User: The target is arsenate reductase: MSNITIYHNPACGTSRNTLEMIRNSGSEPTIIHYLETPPSHDELVKLIADMGLTVREVLRKNVEPYEQLELDDDRFSDEQLIGFMLQFPILINRPIVVTPMGTRLCRPSEVVLDILPESQRGAFSKEDGERVVDDHGKKIKPSRE

The starting minibinder is: MLEAQIEEFERAVREGRDVPGLNEMRDEMAYLAKRQGKEQEIIRRIRALAEDPALPEPIRIYADTQLRRFRRVLAQ

Here is the predicted structure of the unmutated complex.
Amino acid sequence: MSNITIYHNPACGTSRNTLEMIRNSGSEPTIIHYLETPPSHDELVKLIADMGLTVREVLRKNVEPYEQLELDDDRFSDEQLIGFMLQFPILINRPIVVTPMGTRLCRPSEVVLDILPESQRGAFSKEDGERVVDDHGKKIKPSRE
Amino acid sequence: MLEAQIEEFERAVREGRDVPGLNEMRDEMAYLAKRQGKEQEIIRRIRALAEDPALPEPIRIYADTQLRRFRRVLAQ
């Protein structure tokens, strides 16, 4: 039915929760393991633009190459940062989801609900037990706590 | 021991791999380099990576950043 792609890291809980919410809408997405099969330069540029984010907003910070390249320093151009993401794909934040309704960096994972064409088929809880979708397929408002 | 550490460091930089313990490796290299008088040799080897036209630009910048970090550890 819908053409959905997830740029997925199976070691990441946010990425796994996002994938399962896509499945809970009745869809099986195309899964790209971007750490092994990174996007091309032009594909990455388009993903970032379609998310409506800056290059720096897509950078994953708490990883070794971020520290070792000293990427907090404001000396690098967007083209250089993209080059680093392509060379060190761990720097690409995740998951990125593409649907007919849009492209999003799904952090937190429930952001994916904004771009799924179909409703959730039932209640959904994250792996840690946090409830996200109720029995009626509705997104649960975050707790004040 | 020092030569093996240098070679592993060079390989990690050239291959563009995320290497656990890189900070510790750099600290140990700096310590041993000072004691053995090999500071300039290690500087030259890292700079050679930063200036190697056969390597992709992101790798050359990575090597240059590692050279900066090595020099800072030597200054301590």

Advisor: Every structure and every effect on binding described here is a computed prediction, not a measurement.

User: D18N/R69P/R72V in the binder: keep or toss, binding-wise?

Advisor: Toss; predicted binding worsens. N18 removes a negative charge near target E64 and rests against target P65 and I90. However, R69 gives up its salt bridges to target E67 and E70, and R72 its bridge to E70. Proline may also distort the binder's helix 4. The starting design remains the incumbent.

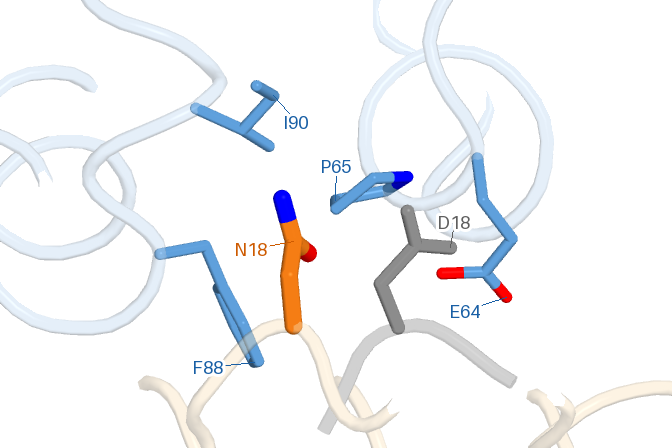
D18N, with the old side chain gray, the new one orange, and target E64, P65, F88 and I90 blue. Only one of the repeated predictions is pictured each time, with dashes for its possible hydrogen bonds; the text counts only contacts that most of the models share.

User: Does N23Y/R72N make this a weaker binder?

Advisor: Yes, it is predicted to be far weaker. N23, in helix 2, hydrogen-bonds to target E67 and Q68, whereas the bulky tyrosine only leans on Q68. N72 loses the salt bridge to target E70, although binder R68 picks one up.

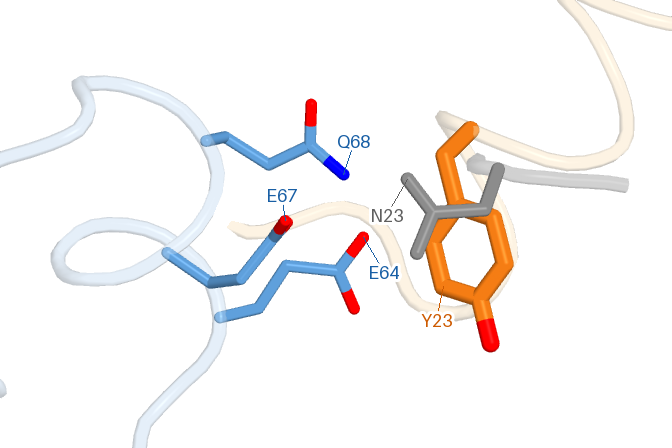
N23Y beside target E64, E67 and Q68.

User: Should N23S/Y62H go into the affinity-maturation round?

Advisor: No; it is expected to undermine binding severely. The swaps shorten the side chain that bonds to target E67 and Q68 and replace the helix 4 ring lying against target Q68, L69 and F88. The variant cannot be placed reliably on the target, so its contacts are unknown.

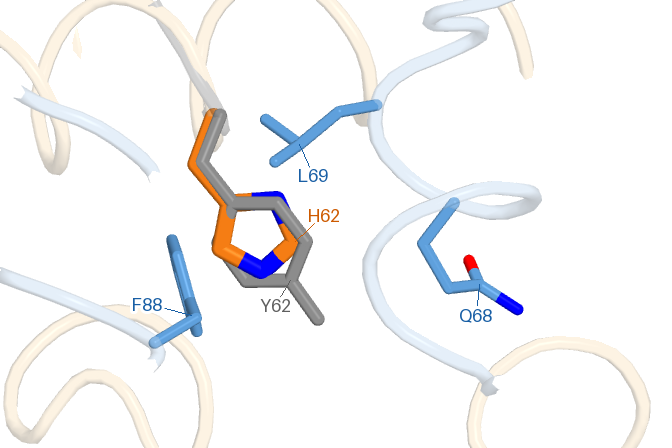
Y62H with target Q68, L69 and F88.

User: Keep or toss D18I/L22A?

Advisor: Keep; predicted binding improves, making this the incumbent. Loop residue D18 holds a negative charge near target E64, while isoleucine nestles against target E64, P65, Q68 and F88. In helix 2, A22 largely gives up leucine's contact with target Q68. Trading repulsion for nonpolar packing plausibly helps, though neither swap is tested alone.

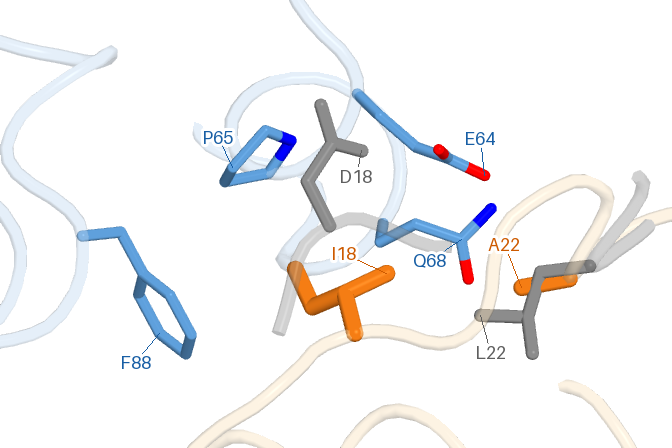
D18I/L22A among target E64, P65, Q68 and F88.

User: Does P20N/I61S weaken the binder?

Advisor: Yes, modelled binding drops sharply. I61, in helix 4, sits against target F76, Q80 and F84, but serine reaches only F84. N20 loses proline's faint touch on target E64. A small polar group probably covers the phenylalanines poorly, and losing proline may loosen the binder's loop.

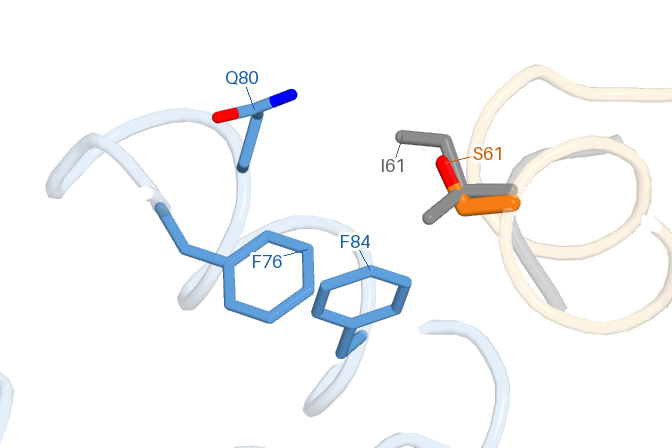
I61S facing target F76, Q80 and F84.

User: Does I61W/R69S belong in affinity maturation?

Advisor: No; it is predicted to impair binding. W61 retains target Q80 and F84 but loses F76, so the larger side chain reaches no more of this patch. S69 only grazes target E70, forfeiting arginine's salt bridges to E67 and E70. Either loss could matter.

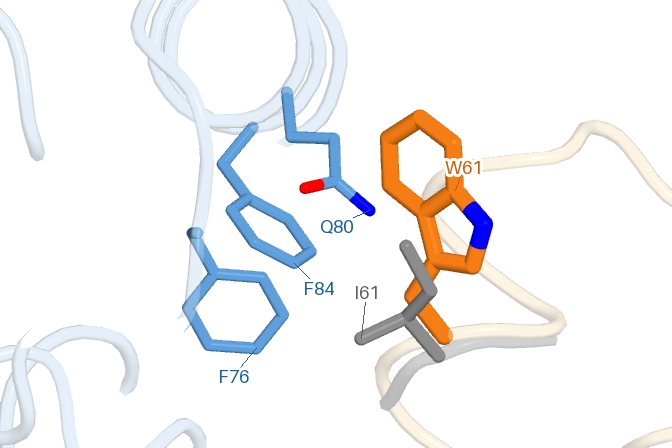
I61W against target F76, Q80 and F84.

User: P58Y/T65Y: keep or toss?

Advisor: Toss; computed binding is much worse. In the incumbent's helix 4, P58 fits against target G83, F84 and Q87, while T65 touches target L69 and E70 and hydrogen-bonds to R75. Two large rings may crowd this face, but the variant has no dependable bound structure to show it.

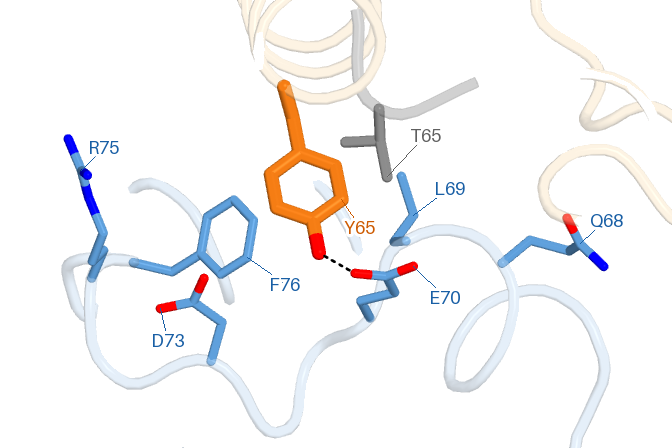
T65Y with target Q68, L69, E70, D73, R75 and F76.

User: Does Y62L/R72N make for a weaker binder?

Advisor: No, predicted binding is about unchanged, and the incumbent stays. Leucine touches target Q68 and L69 as tyrosine does, suggesting that nonpolar bulk can stand in for the ring. N72 drops the salt bridge to target E70, which seems dispensable here, though new hydrogen bonds elsewhere may compensate.

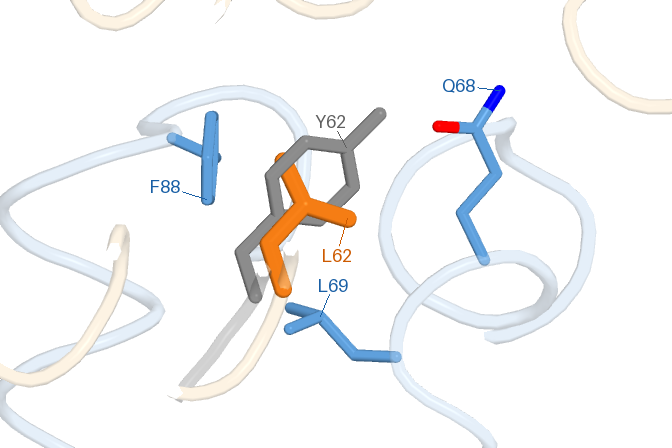
Y62L near target Q68, L69 and F88.

User: Should I59V/Y62H go forward to maturation?

Advisor: No; it is expected to reduce binding. Shortening I59 in helix 4 keeps target Q87 but loses F88. H62 still touches target L69, but hydrogen-bonds to Q68 instead of packing against it. Both swaps trim nonpolar contact, a plausible cost.

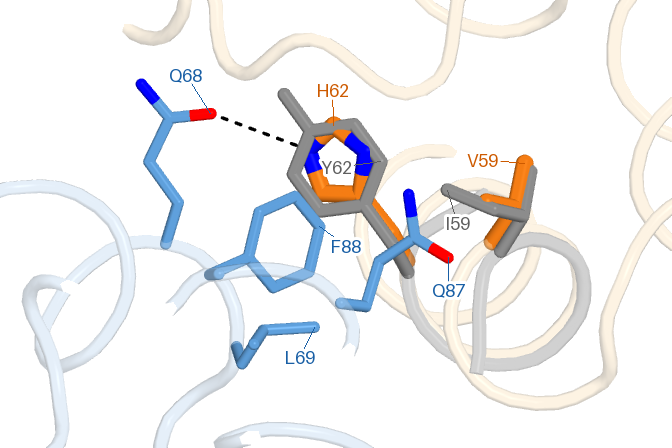
I59V/Y62H alongside target Q68, L69, Q87 and F88.

User: Binding-wise, keep or toss D52N/I59L/D64E?

Advisor: Keep; modelled binding improves, and all three swaps enter the incumbent. L59 touches target Q87 without isoleucine's contact to F88. Binder positions 52, in a loop, and 64, in helix 4, have no stable target contact before or after. Some polar links also disappear, including binder R72's bridge to target E70, so the contacts do not explain the gain.

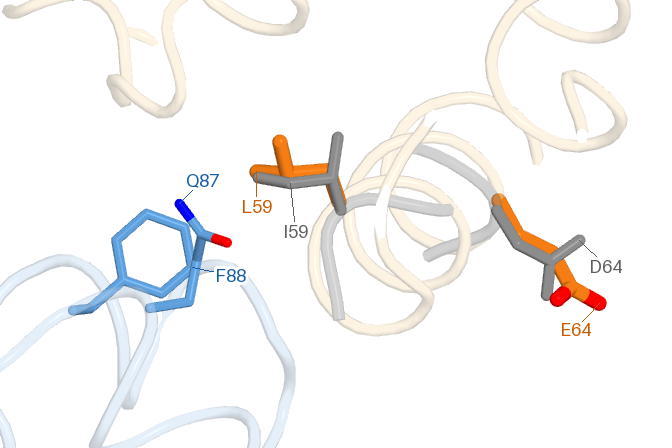
The binder's I59L/D64E with target Q87 and F88.

User: Does I18L/G21K/N23Q weaken binding?

Advisor: Yes, according to the prediction. L18 keeps target E64, P65 and F88 but misses Q68, and Q23 loses asparagine's hydrogen bond to that same residue. Loop residue K21, like glycine, only brushes target E64, forming no salt bridge. A looser hold on target Q68 may be responsible.

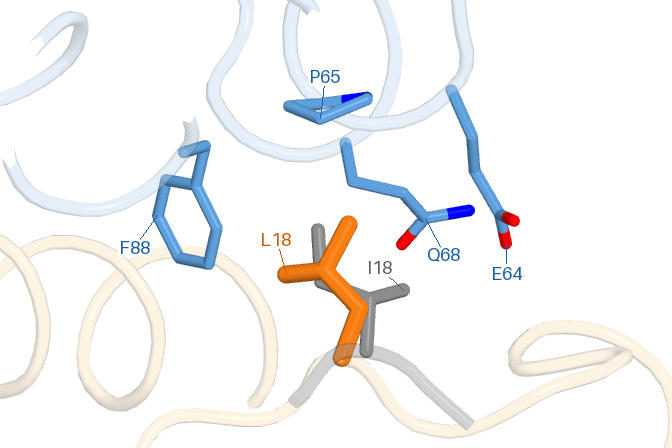
I18L beside target E64, P65, Q68 and F88.

User: Should L59S/Y62A/T65I enter the maturation round?

Advisor: No; computed binding declines. S59 exchanges packing for a hydrogen bond with target Q87, and I65 adds target L69 to threonine's contact with E70. A62 loses target Q68 and scarcely reaches L69. The new contacts apparently cannot offset the bulk removed.

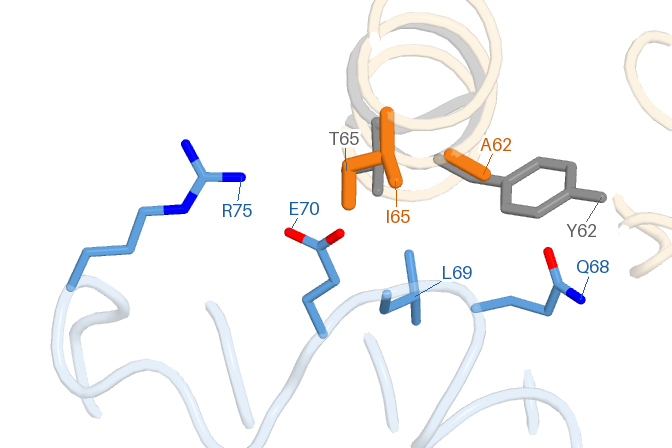
Y62A/T65I facing target Q68, L69, E70 and R75.

User: Q5Y/Q66M: keep or toss?

Advisor: Either. Predicted binding is essentially unaffected, so the incumbent stands. Position 5, in helix 1, makes no lasting target contact with either side chain. Q66, in helix 4, hydrogen-bonds to the backbone and side chain of target Q68, which methionine merely skims. Binder A22 now meets that residue, perhaps compensating.

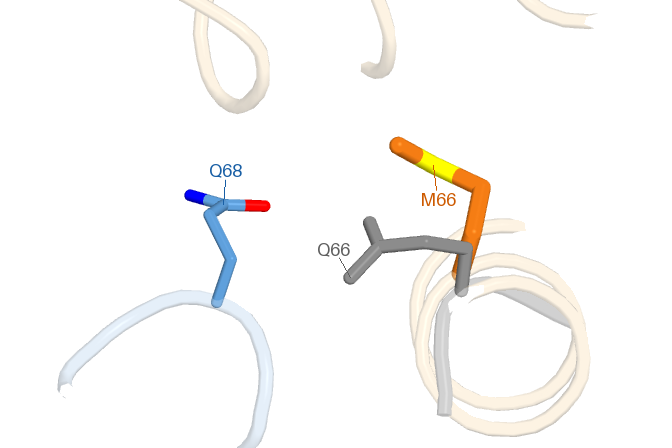
Q66M next to target Q68.

User: Is the binder weaker with I18M/P58V?

Advisor: Yes, it is modelled as weaker. M18 trades target E64 for L69, while binder Y62 loses its packing against target Q68. V58 retains proline's partners, target G83, F84 and Q87. These modest shifts offer no clear cause, though the stiffer original residues may hold the fit better.

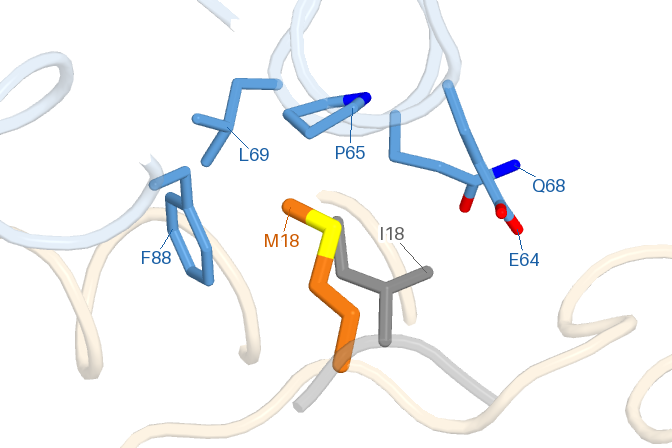
I18M among target E64, P65, Q68, L69 and F88.

User: Is P58F/Q66S/R69H one for affinity maturation?

Advisor: No; predicted binding falls steeply. F58 loses proline's contact with target G83, S66 loses both hydrogen bonds to target Q68, and H69 loses the salt bridges to target E67 and E70. With three sites on helix 4 altered together, no single swap can be blamed.

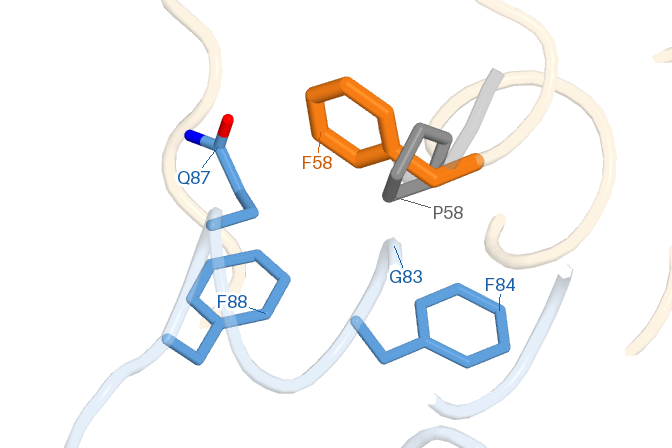
P58F against target G83, F84, Q87 and F88.

User: Keep or toss G16S/Q66L?

Advisor: Toss; binding is expected to be far worse. Loop residue S16 hydrogen-bonds to target Q87, which glycine hardly touches. However, L66 abandons glutamine's bonds to target Q68, and binder R69 lets go of target E67. Leucine may fit poorly, or the loop may need glycine's backbone freedom.

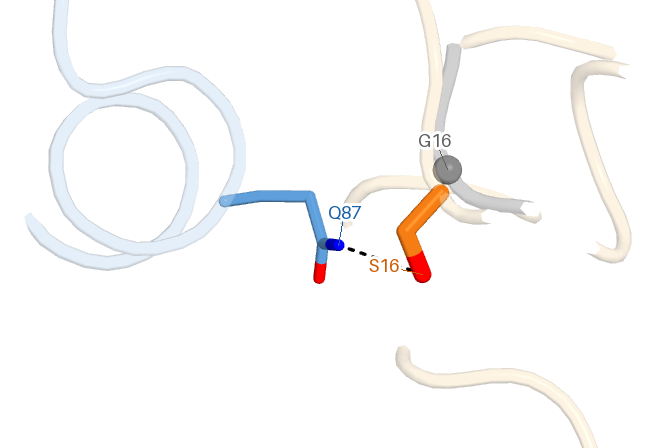
G16S near target Q87.

User: Does R26I/Q66M make this a weaker binder?

Advisor: No, a stronger one by prediction, and it becomes the incumbent. I26, in helix 2, gives up arginine's glancing contact with target Q68, and M66 packs against Q68 in place of hydrogen bonding. The backbones of binder G16, V19 and G21 gain hydrogen bonds to target Q87, Q68 and E64, respectively. Since Q66M makes little difference alongside Q5Y, R26I or the pairing probably matters, perhaps by letting the loop settle.

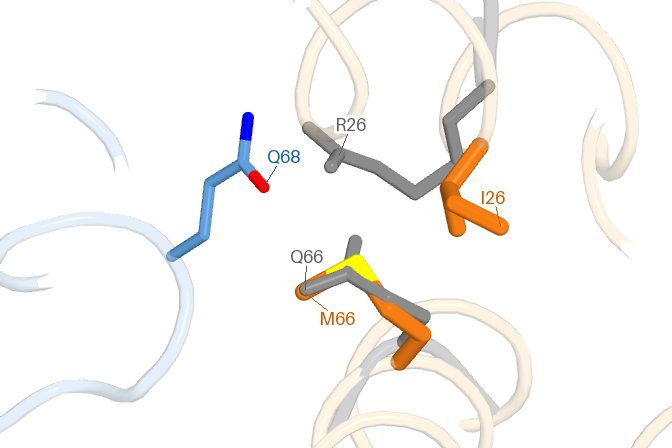
R26I/Q66M around target Q68.

User: Should I18L/R68W go into affinity maturation?

Advisor: No; it is predicted to undermine binding. W68, in helix 4, removes a positive charge near target R75 but finds no stable partner. L18 gains target E64 and again loses Q68. That repeated loss suggests isoleucine's branching suits the site better, though I18L is never tested alone.

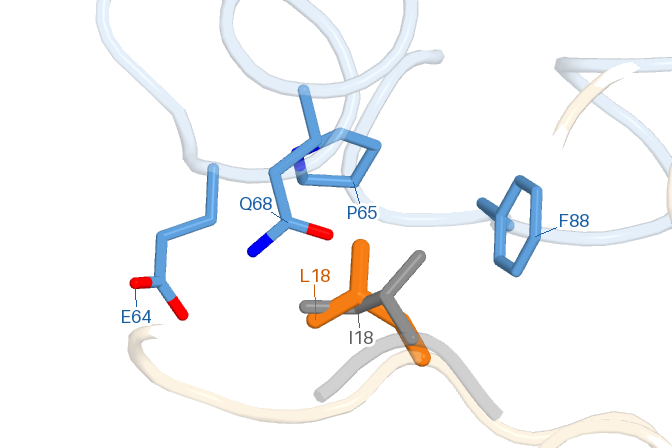
I18L with target E64, P65, Q68 and F88.

User: G21K/P58Y/T65M: keep or toss?

Advisor: Toss; computed binding worsens greatly. In the incumbent, G21's backbone bonds to target E64, P58 lies against target G83, F84 and Q87, and T65 meets target L69 and E70. All three replacements are larger and may obstruct a close approach, but no trustworthy bound arrangement emerges.

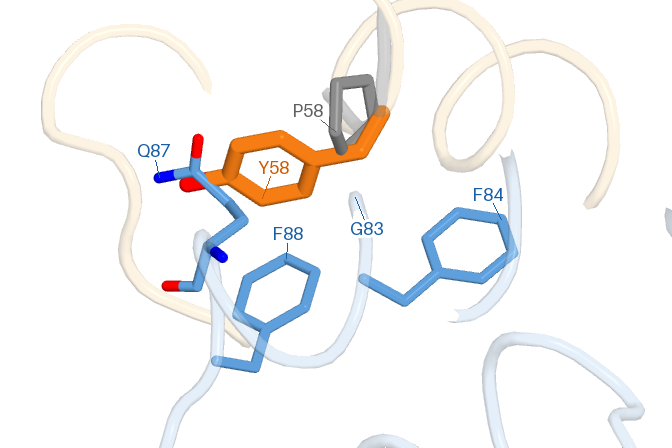
P58Y, with the variant laid onto the incumbent's pose, beside target G83, F84, Q87 and F88.

User: Which design comes out best, and what does this target want from a binder?

Advisor: The best carries D18I/L22A/R26I/D52N/I59L/D64E/Q66M and is predicted to bind far better than the start.

Its sequence is: MLEAQIEEFERAVREGRIVPGANEMIDEMAYLAKRQGKEQEIIRRIRALAENPALPEPLRIYAETMLRRFRRVLAQ

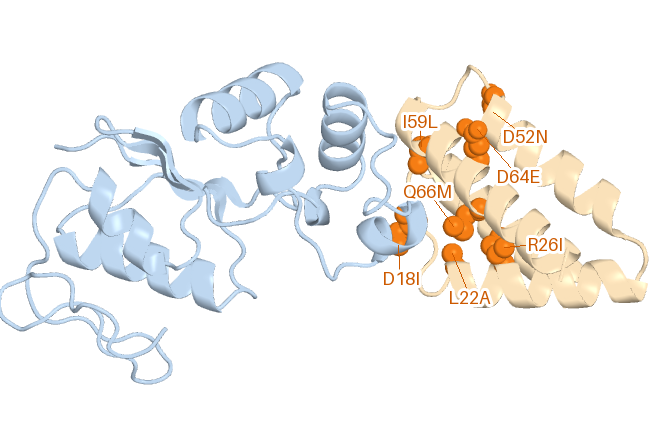
The final complex, with the target pale blue, the binder pale orange and side chains that differ from the start as orange spheres.

The predictions favor a largely nonpolar helix face backed by a closely fitting loop. In the binder's loop, they prefer isoleucine at 18, against target P65, Q68 and F88, with backbone hydrogen bonds from G16, V19 and G21.

Along helix 4, they favor compact P58 against target G83, F84 and Q87, leucine at 59 near target Q87 and F88, and isoleucine at 61 on target F76 and F84. Position 62 suits tyrosine, or possibly leucine, against target Q68 and L69. Small T65 meets target L69 and E70, and M66, paired with I26, covers target Q68. Binder R72 bridges to target E70 but appears replaceable. Every variant replacing binder R69 fares worse, although it has no steady contact in the final complex.

The predictions disfavor an acidic residue near target E64, bulky residues at binder 58 and 65, and small or more polar replacements at binder 61 and 62. Because every variant combines swaps, these preferences for individual positions remain inferences.